Client: The target is a bacterial mRNA interferase, with this sequence: MMAYPKKGEIYLVNFDPTVGHEVKKKRPAVIISNDIHNQFSPLVTVAPLSSNINKVYPFEVYIPKESAGLNENSKIMIIQLRSIDKKKLINKIGNIEDQEIINKINKMISEHFGL

The starting minibinder is: SDFFHESLPTFRHLFNLYAPGMTGRQRRRFRRLLREYAESENDEALREAVQEDIFEVLAAVVEAKRAQ

Modelled complex:
């Protein structure tokens, strides 16, 4: 079986330039799609991370850096999720193994979609 | 910058998802913010400020729902 990105893994991602004025940036993002999808699709669903934790909105998830192997305490911006081509994944930089954080992520995804 | 700009279609979808929980005043404010966001395409600082205002409306709606 080929290696594939797994739910909860954090990658540095090259978000595609969009038409217009958005700045091309490499940005950390967490894989939130399920592993069956992650294995067989050219696409994965990700949610971007930010280290700007001065405001953590109620639809965002705080991540202590130690819980994910990151250099900075971060937040997951669930409502800014997007599907991306796996080729945009540059390298793995962390992994969320803390089940309480995973449960919170899943809860925020469910709330975002009204489930 | 650490700021991640969201797309206008995403904000329109978020409006549709959360509108049932909004007051009339919140809906009018959100619609104005959507128009401002559409018009801010060439002004990065304005676009950032409008996105933050959109998130503040959404946060208020989410917090009110959770208090129920």
């Amino acid at each position: 079986m080929m290696a594939y990105p797994k739910k909860g893994e954090i990658y540095l991602v090259n978000f595609d330039p969009t038409v217009g004025h958005e700045v091309k940036k490499k940005r950390p993002a967490v894989i939130i799609s399920n592993d069956i999808h992650n294995q067989f699709s050219p696409l994965v669903t990700v949610a971007p991370l930010s280290s700007n934790i001065n405001k953590v909105y109620p639809f965002e998830v705080y991540i202590p850096k130690e819980s994910a192997g990151l250099n900075e305490n971060s937040k997951i911006m669930i409502i800014q999720l997007r599907s991306i081509d796996k080729k945009k994944l540059i390298n793995k930089i962390g992994n969320i193994e803390d089940q309480e954080i995973i449960n919170k992520i899943n809860k925020m995804i469910s709330e975002h979609f009204g489930l | 910058s650490d700021f991640f700009h969201e797309s206008l279609p995403t904000f329109r979808h978020l409006f549709n998802l959360y509108a049932p929980g909004m007051t009339g005043r919140q809906r009018r404010r959100f619609r104005r913010l959507l128009r401002e966001y559409a018009e801010s395409e060439n002004d990065e600082a304005l676009r950032e400020a409008v996105q933050e205002d959109i998130f503040e409306v959404l946060a208020a709606v989410v917090e009110a729902k959770r208090a129920q």

Consultant: All the structures and binding effects here come from computation, not from measurement.

Client: What do L58A and V62A do to the binder?

Consultant: Together they are predicted to be deleterious, so the starting design remains the running best. Both trim hydrophobic side chains in helix 3 to a methyl group. Neither design can be placed reliably on the target, so loss of packing is only a possible reason.

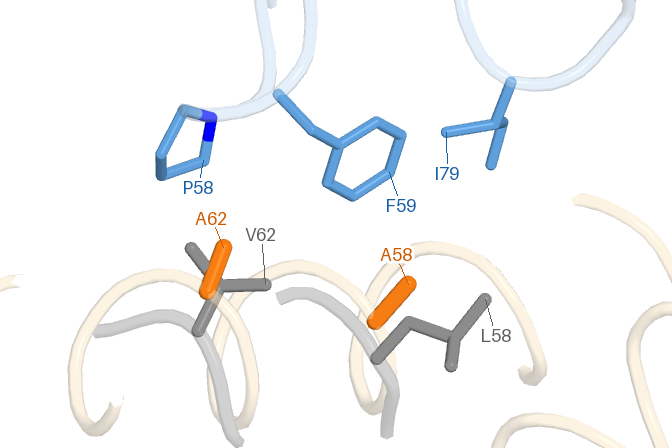
Binder mutations L58A and V62A, with old side chains in gray, new ones in orange, and target P58, F59 and I79 in blue. These views use one predicted model apiece and draw its polar contacts as dashes; the text follows the consensus of the predictions, so the two can differ.

Client: What about Q51Y, also in the binder's helix 3?

Consultant: It is predicted to be deleterious. A flexible amide gives way to a bulky aromatic ring, but with the binding mode uncertain before and after, no contact explains the result.

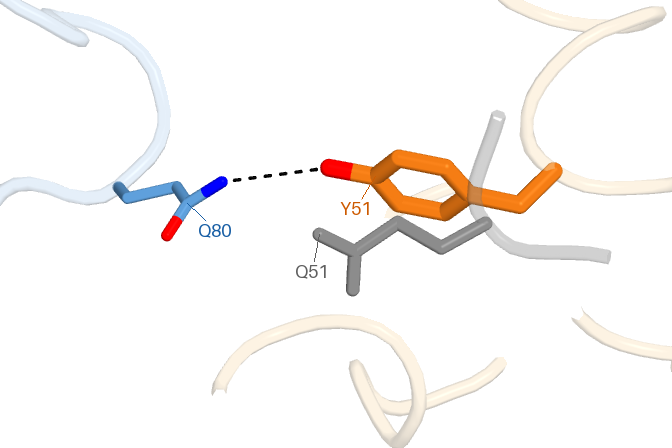
Binder mutation Q51Y with target Q80.

Client: And if Q51Y comes with D2N?

Consultant: That pair is also predicted to be deleterious relative to the start. D2N removes a negative charge from the binder's N-terminal loop. The binder's placement stays unresolved, and the separate effect of D2N is unclear.

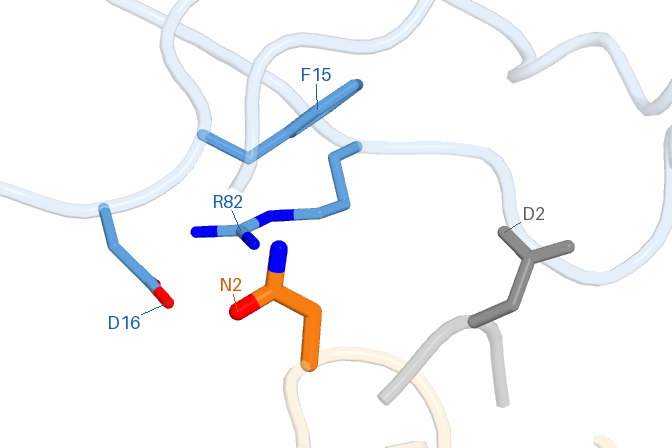
Binder mutation D2N, with the old binder laid onto the new pose, and target F15, D16 and R82.

Client: How does a variant with F55W and V62M fare?

Consultant: These mutations are predicted to be deleterious. Both enlarge hydrophobic side chains on the binder's helix 3, yet the added bulk brings no dependable docking arrangement from which to read a cause.

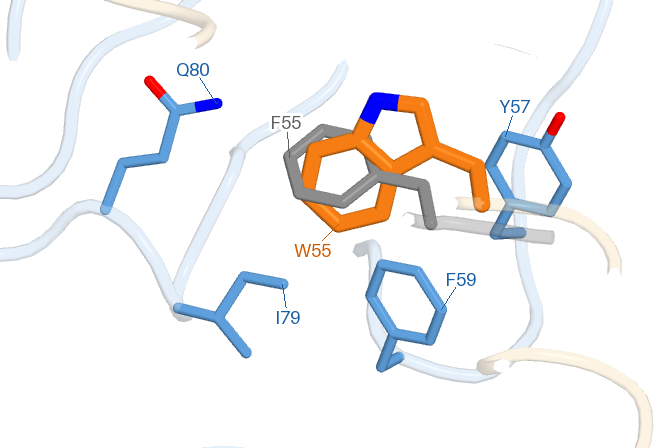
Binder mutation F55W with target Y57, F59, I79 and Q80.

Client: What happens with F4W and F55K?

Consultant: The combination is predicted to be neutral, and it is not kept. The binder gains a larger ring in its N-terminal loop and trades a ring for a positive charge in helix 3. Its position remains uncertain, so this says little about what either site tolerates.

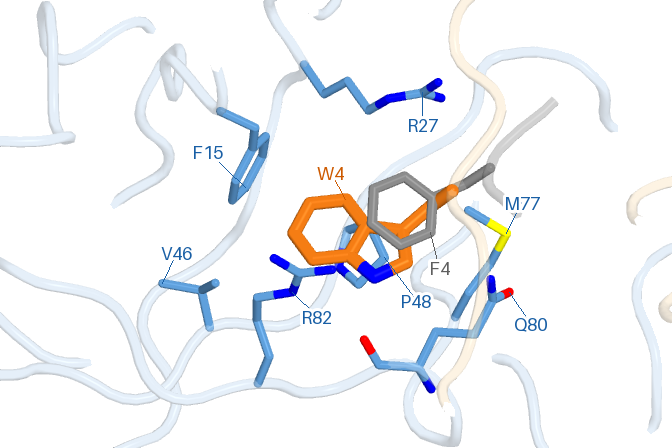
Binder mutation F4W with target residues including F15, R27, P48, Q80 and R82.

Client: And F3M with Y18M?

Consultant: They are predicted to be deleterious. Flexible methionines replace aromatic residues in the binder's loop and helix 1. Again, the modelled complex is too uncertain to show why.

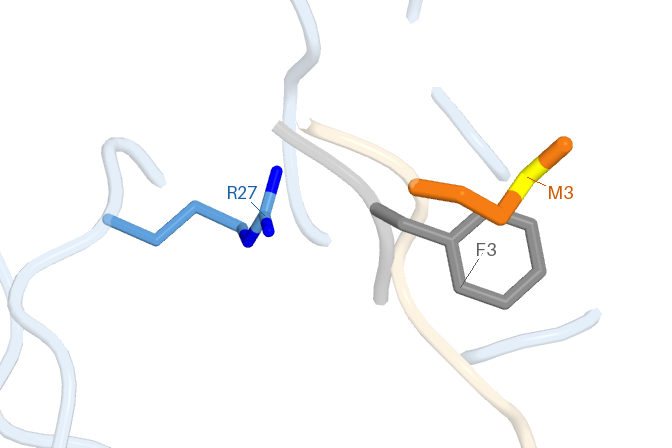
Binder mutation F3M with target R27.

Client: What does Y18N do alone?

Consultant: It is predicted to be neutral, leaving the start as the running best. The contacts of binder Y18 cannot be assigned, and the smaller, polar N18 has no persistent contact with the target. The ring seems dispensable in this background.

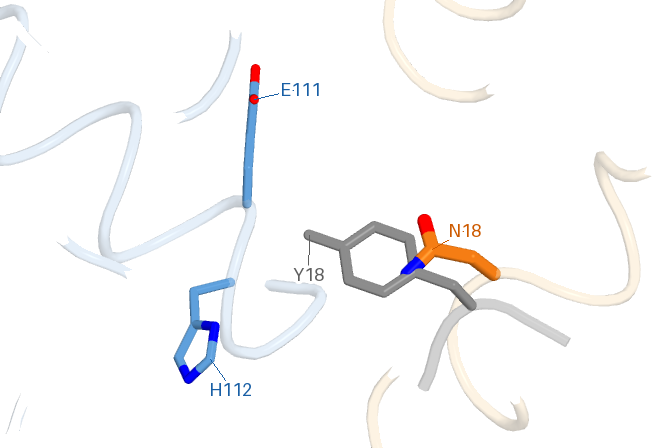
Binder mutation Y18N with target E111 and H112.

Client: How about F55Y?

Consultant: This too is predicted to be neutral and is not carried forward. It adds a hydroxyl to the ring in helix 3, and the binder lacks a well-defined position with either side chain.

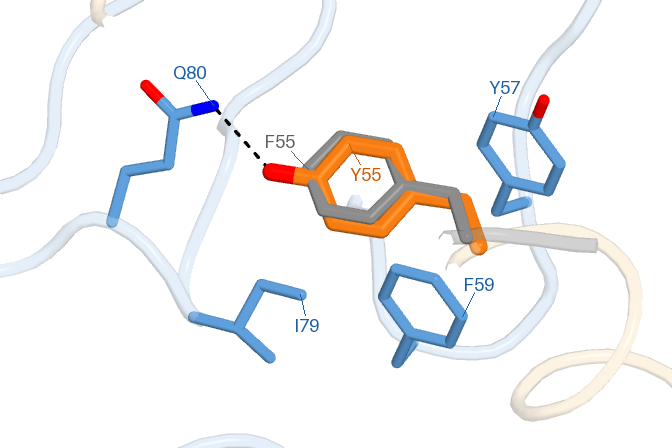
Binder mutation F55Y with target Y57, F59, I79 and Q80.

Client: What comes of D2S together with F3Y?

Consultant: The pair is predicted to be strongly beneficial, and this variant becomes the running best. The binder's N-terminal loop, previously impossible to place, now has defined contacts. Binder S2 hydrogen-bonds through its backbone to target R27. Binder Y3 rests against target Y57, E60, M77 and Q80, and hydrogen-bonds to E60 and K75.

Tyrosine plausibly suits this partly greasy, partly charged patch because its ring packs while its hydroxyl, which phenylalanine lacks, can both donate and accept hydrogen bonds. The mutations arrive together, however, so neither gets sole credit.

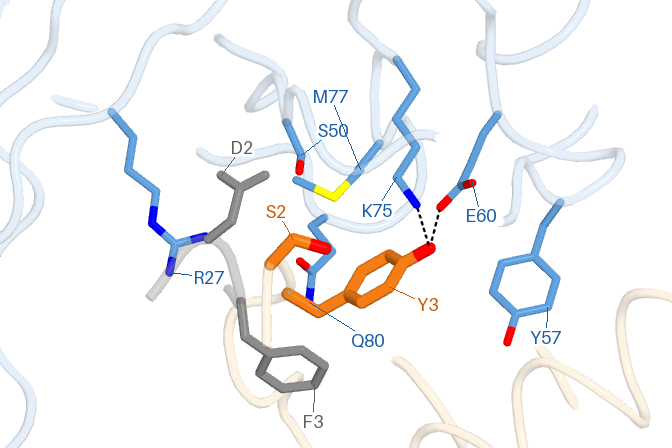
Binder mutations D2S and F3Y with target R27, S50, Y57, E60, K75, M77 and Q80.

Client: On that background, what do L58F and R66E do?

Consultant: They are predicted to be strongly deleterious. In the running best, binder L58 lies against target F59. Binder R66, further along helix 3, touches target P58 and M108, hydrogen-bonds to the P58 backbone and forms a salt bridge with E111. The variant no longer docks reliably. Glutamate may repel target E111, and phenylalanine may crowd target F59, but their effects cannot be separated.

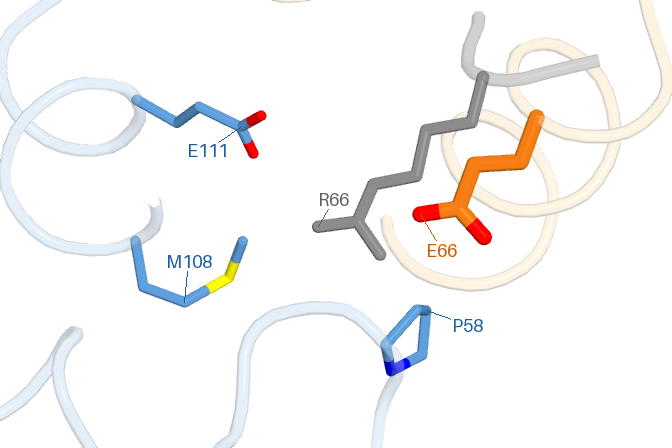
Binder mutation R66E with target P58, M108 and E111.

Client: What about F55Q and A59I?

Consultant: This pair is predicted to be strongly deleterious as well. Beforehand, binder F55 nestles among target Y57, F59 and I79, while binder A59 meets target Y57 and P58. Afterward, the binding mode is uncertain. A polar amide may be a poor substitute for the ring in that hydrophobic patch, and branched isoleucine may not fit where alanine does.

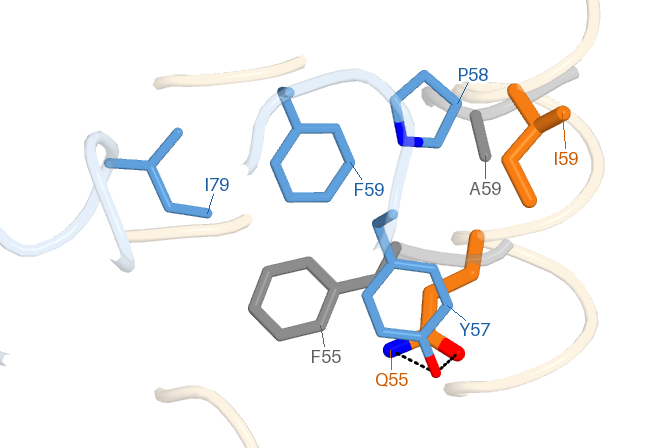
Binder mutations F55Q and A59I with target Y57, P58, F59 and I79.

Client: How does T10F, in the binder's helix 1, turn out?

Consultant: It is predicted to be highly deleterious. Binder T10 only grazes target I79 and H112, and the much larger F10 merely brushes I79. Elsewhere, binder H13 loses its hydrogen bond to the backbone of target H112, and binder L17 and L58 come away from target G114 and F59, respectively.

Binder S2 gains a hydrogen bond to target S50, and binder E56 now touches target Y57, apparently without compensating. The ring may be nudging the helices out of position.

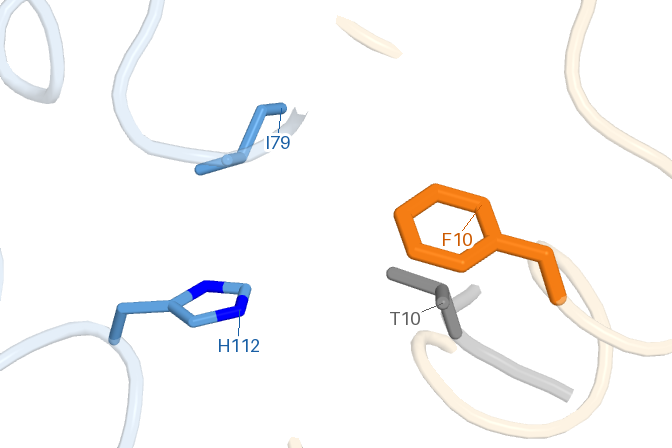
Binder mutation T10F with target I79 and H112.

Client: And T10L combined with R66M?

Consultant: The effect is predicted to be strongly deleterious. Binder L10 skims target I79 and H112 much as threonine does. Binder M66 keeps only a glancing contact with target P58, giving up arginine's hydrogen bond, salt bridge and contact with target M108. Binder E6 does gain packing against target Q80. The lost polar interactions are a plausible cause, though leucine could contribute.

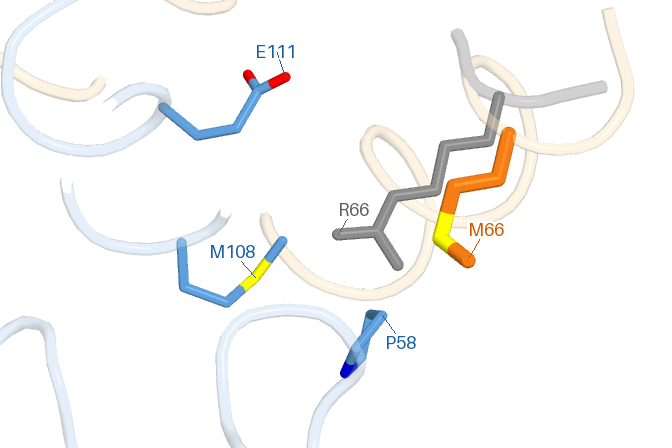
Binder mutation R66M with target P58, M108 and E111.

Client: What is the result for L14G and A59V?

Consultant: Together they are predicted to be highly deleterious. Binder L14 makes light contact with target I79 and H112, and binder A59 sits against target Y57 and P58, whereas the variant has no trustworthy placement. Glycine may destabilize helix 1, and valine may be too bulky at binder position 59. Either could be responsible.

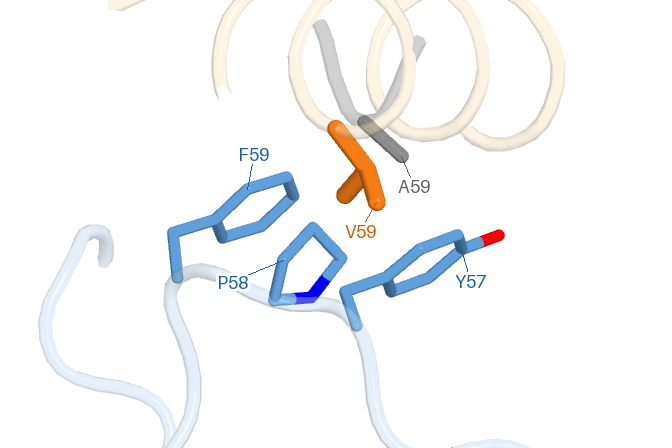
Binder mutation A59V, with the variant laid onto the earlier design's pose, and target Y57, P58 and F59.

Client: What does E63L do?

Consultant: It is predicted to be beneficial, and it joins D2S and F3Y in the running best. This position on the binder's helix 3 contacts target P58 both before and after, so the contacts alone do not explain the gain. A reasonable inference is that leucine suits proline's nonpolar ring better than a charged glutamate does.

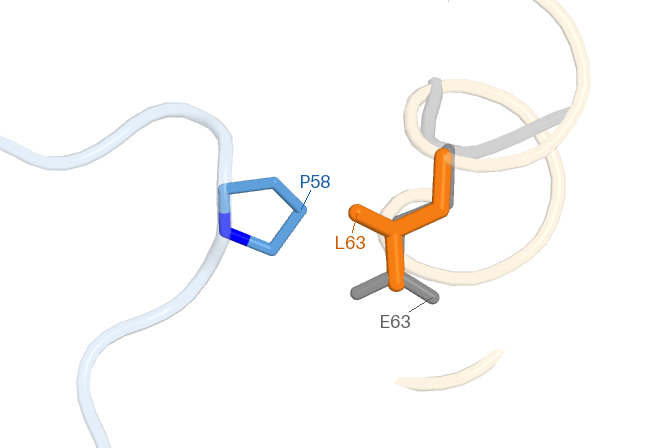
Binder mutation E63L with target P58.

Client: How does F55Y fare in this background?

Consultant: Here it is predicted to be strongly deleterious. Binder Y55 retains the packing against target Y57, F59 and I79 and adds a hydrogen bond to Q80. However, binder E6 loses its hydrogen bond to that same Q80, binder H13 loses its bond to the target H112 backbone, and binder L58 leaves target F59.

Accommodating the hydroxyl may disturb the surrounding interface. That would also fit its neutral effect in the starting design, which has no well-defined interface to disturb.

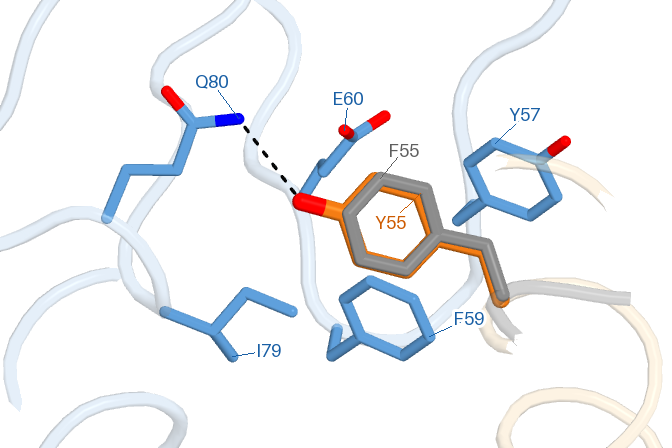
Binder mutation F55Y with target Y57, F59, E60, I79 and Q80.

Client: What about R66S?

Consultant: That mutation is predicted to be deleterious. Binder R66 lies on target P58, hydrogen-bonds to its backbone and pairs with E111, while the short, uncharged serine makes no lasting contact. Since nothing else is mutated, this supports a role for arginine's reach and charge.

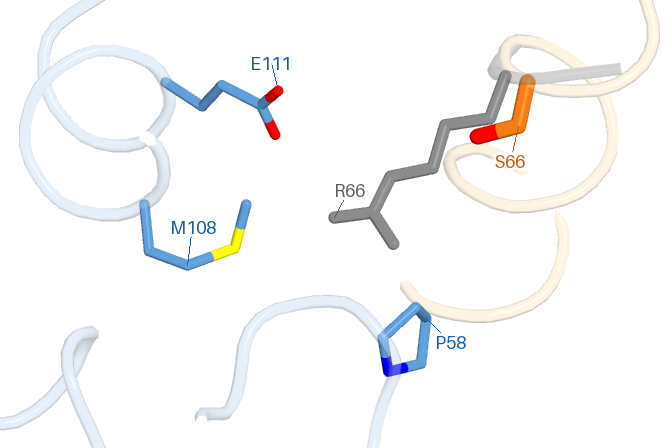
Binder mutation R66S with target P58, M108 and E111.

Client: And S2D with S7M?

Consultant: These loop mutations are predicted to be beneficial, and both enter the running best. Binder S2 hydrogen-bonds to target S50 and, through its backbone, to R27. Binder D2 keeps those bonds, adds a backbone bond to target Q80 and a hydrogen bond to N52, and packs against S50 and M77. Binder S7 has no consistent partner, whereas M7 reaches target I79 and Q80.

In exchange, binder Y3 stops packing against target Y57 and E60, and binder E6 loses its hydrogen bond to target Q80. Aspartate's hydrogen bonding and methionine's nonpolar reach may both help, but neither is isolated.

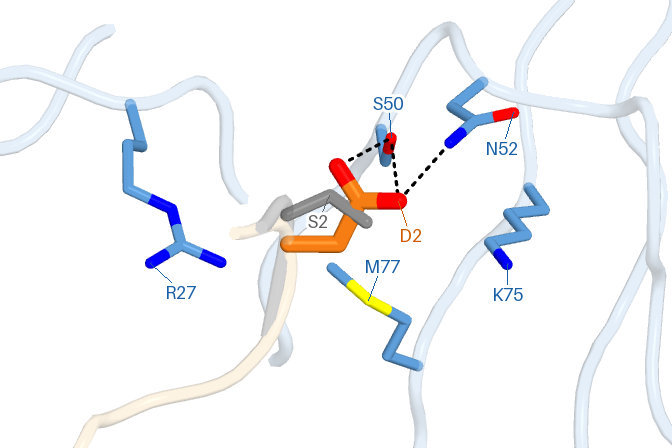
Binder mutation S2D with target R27, S50, N52, K75 and M77.

Client: Which design is best overall?

Consultant: It is that variant, with this sequence: SDYFHEMLPTFRHLFNLYAPGMTGRQRRRFRRLLREYAESENDEALREAVQEDIFEVLAAVVLAKRAQ

It differs from the start by F3Y, S7M and E63L, since position 2 is aspartate again. Together these mutations are predicted to be strongly beneficial, and the interface is modelled with confidence.

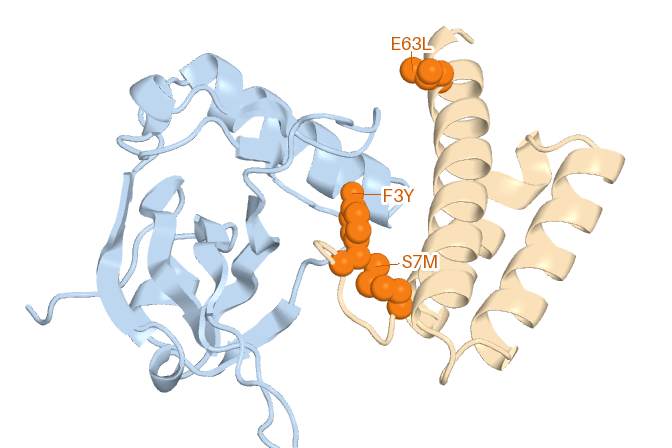
The whole final complex, with the target in pale blue, the binder in pale orange and side chains that differ from the start as orange spheres.

Client: So what does this target want from a binder?

Consultant: The predictions favor an N-terminal loop that combines hydrogen bonding with packing. Binder D2 engages target R27, S50, N52 and Q80, though serine is also compatible with a defined interface. Binder Y3 offers its hydroxyl to target E60 and K75, binder F4 sets a ring among target F15, R27, P48, Q80 and R82, and binder M7 extends a nonpolar chain to target I79.

On helix 3, they favor a hydrophobic face over target Y57, P58 and F59, made of binder F55, L58, a small A59 and L63. Complementary charges accompany it, with binder E56 pairing with target K55 and binder R66 with target E111. On helix 1, binder T10 and L14 meet target I79, binder H13 bonds to the target H112 backbone, and binder L17 covers target G114. Several of these roles rest on modelled contacts alone.

Within this interface, the predictions most clearly disfavor a bulky ring at binder position 10, a hydroxyl on the ring at 55 and loss of the arginine at 66. Branched residues at 59, glycine at 14 and replacements for leucine at 58 also look risky, although those appear only alongside other mutations.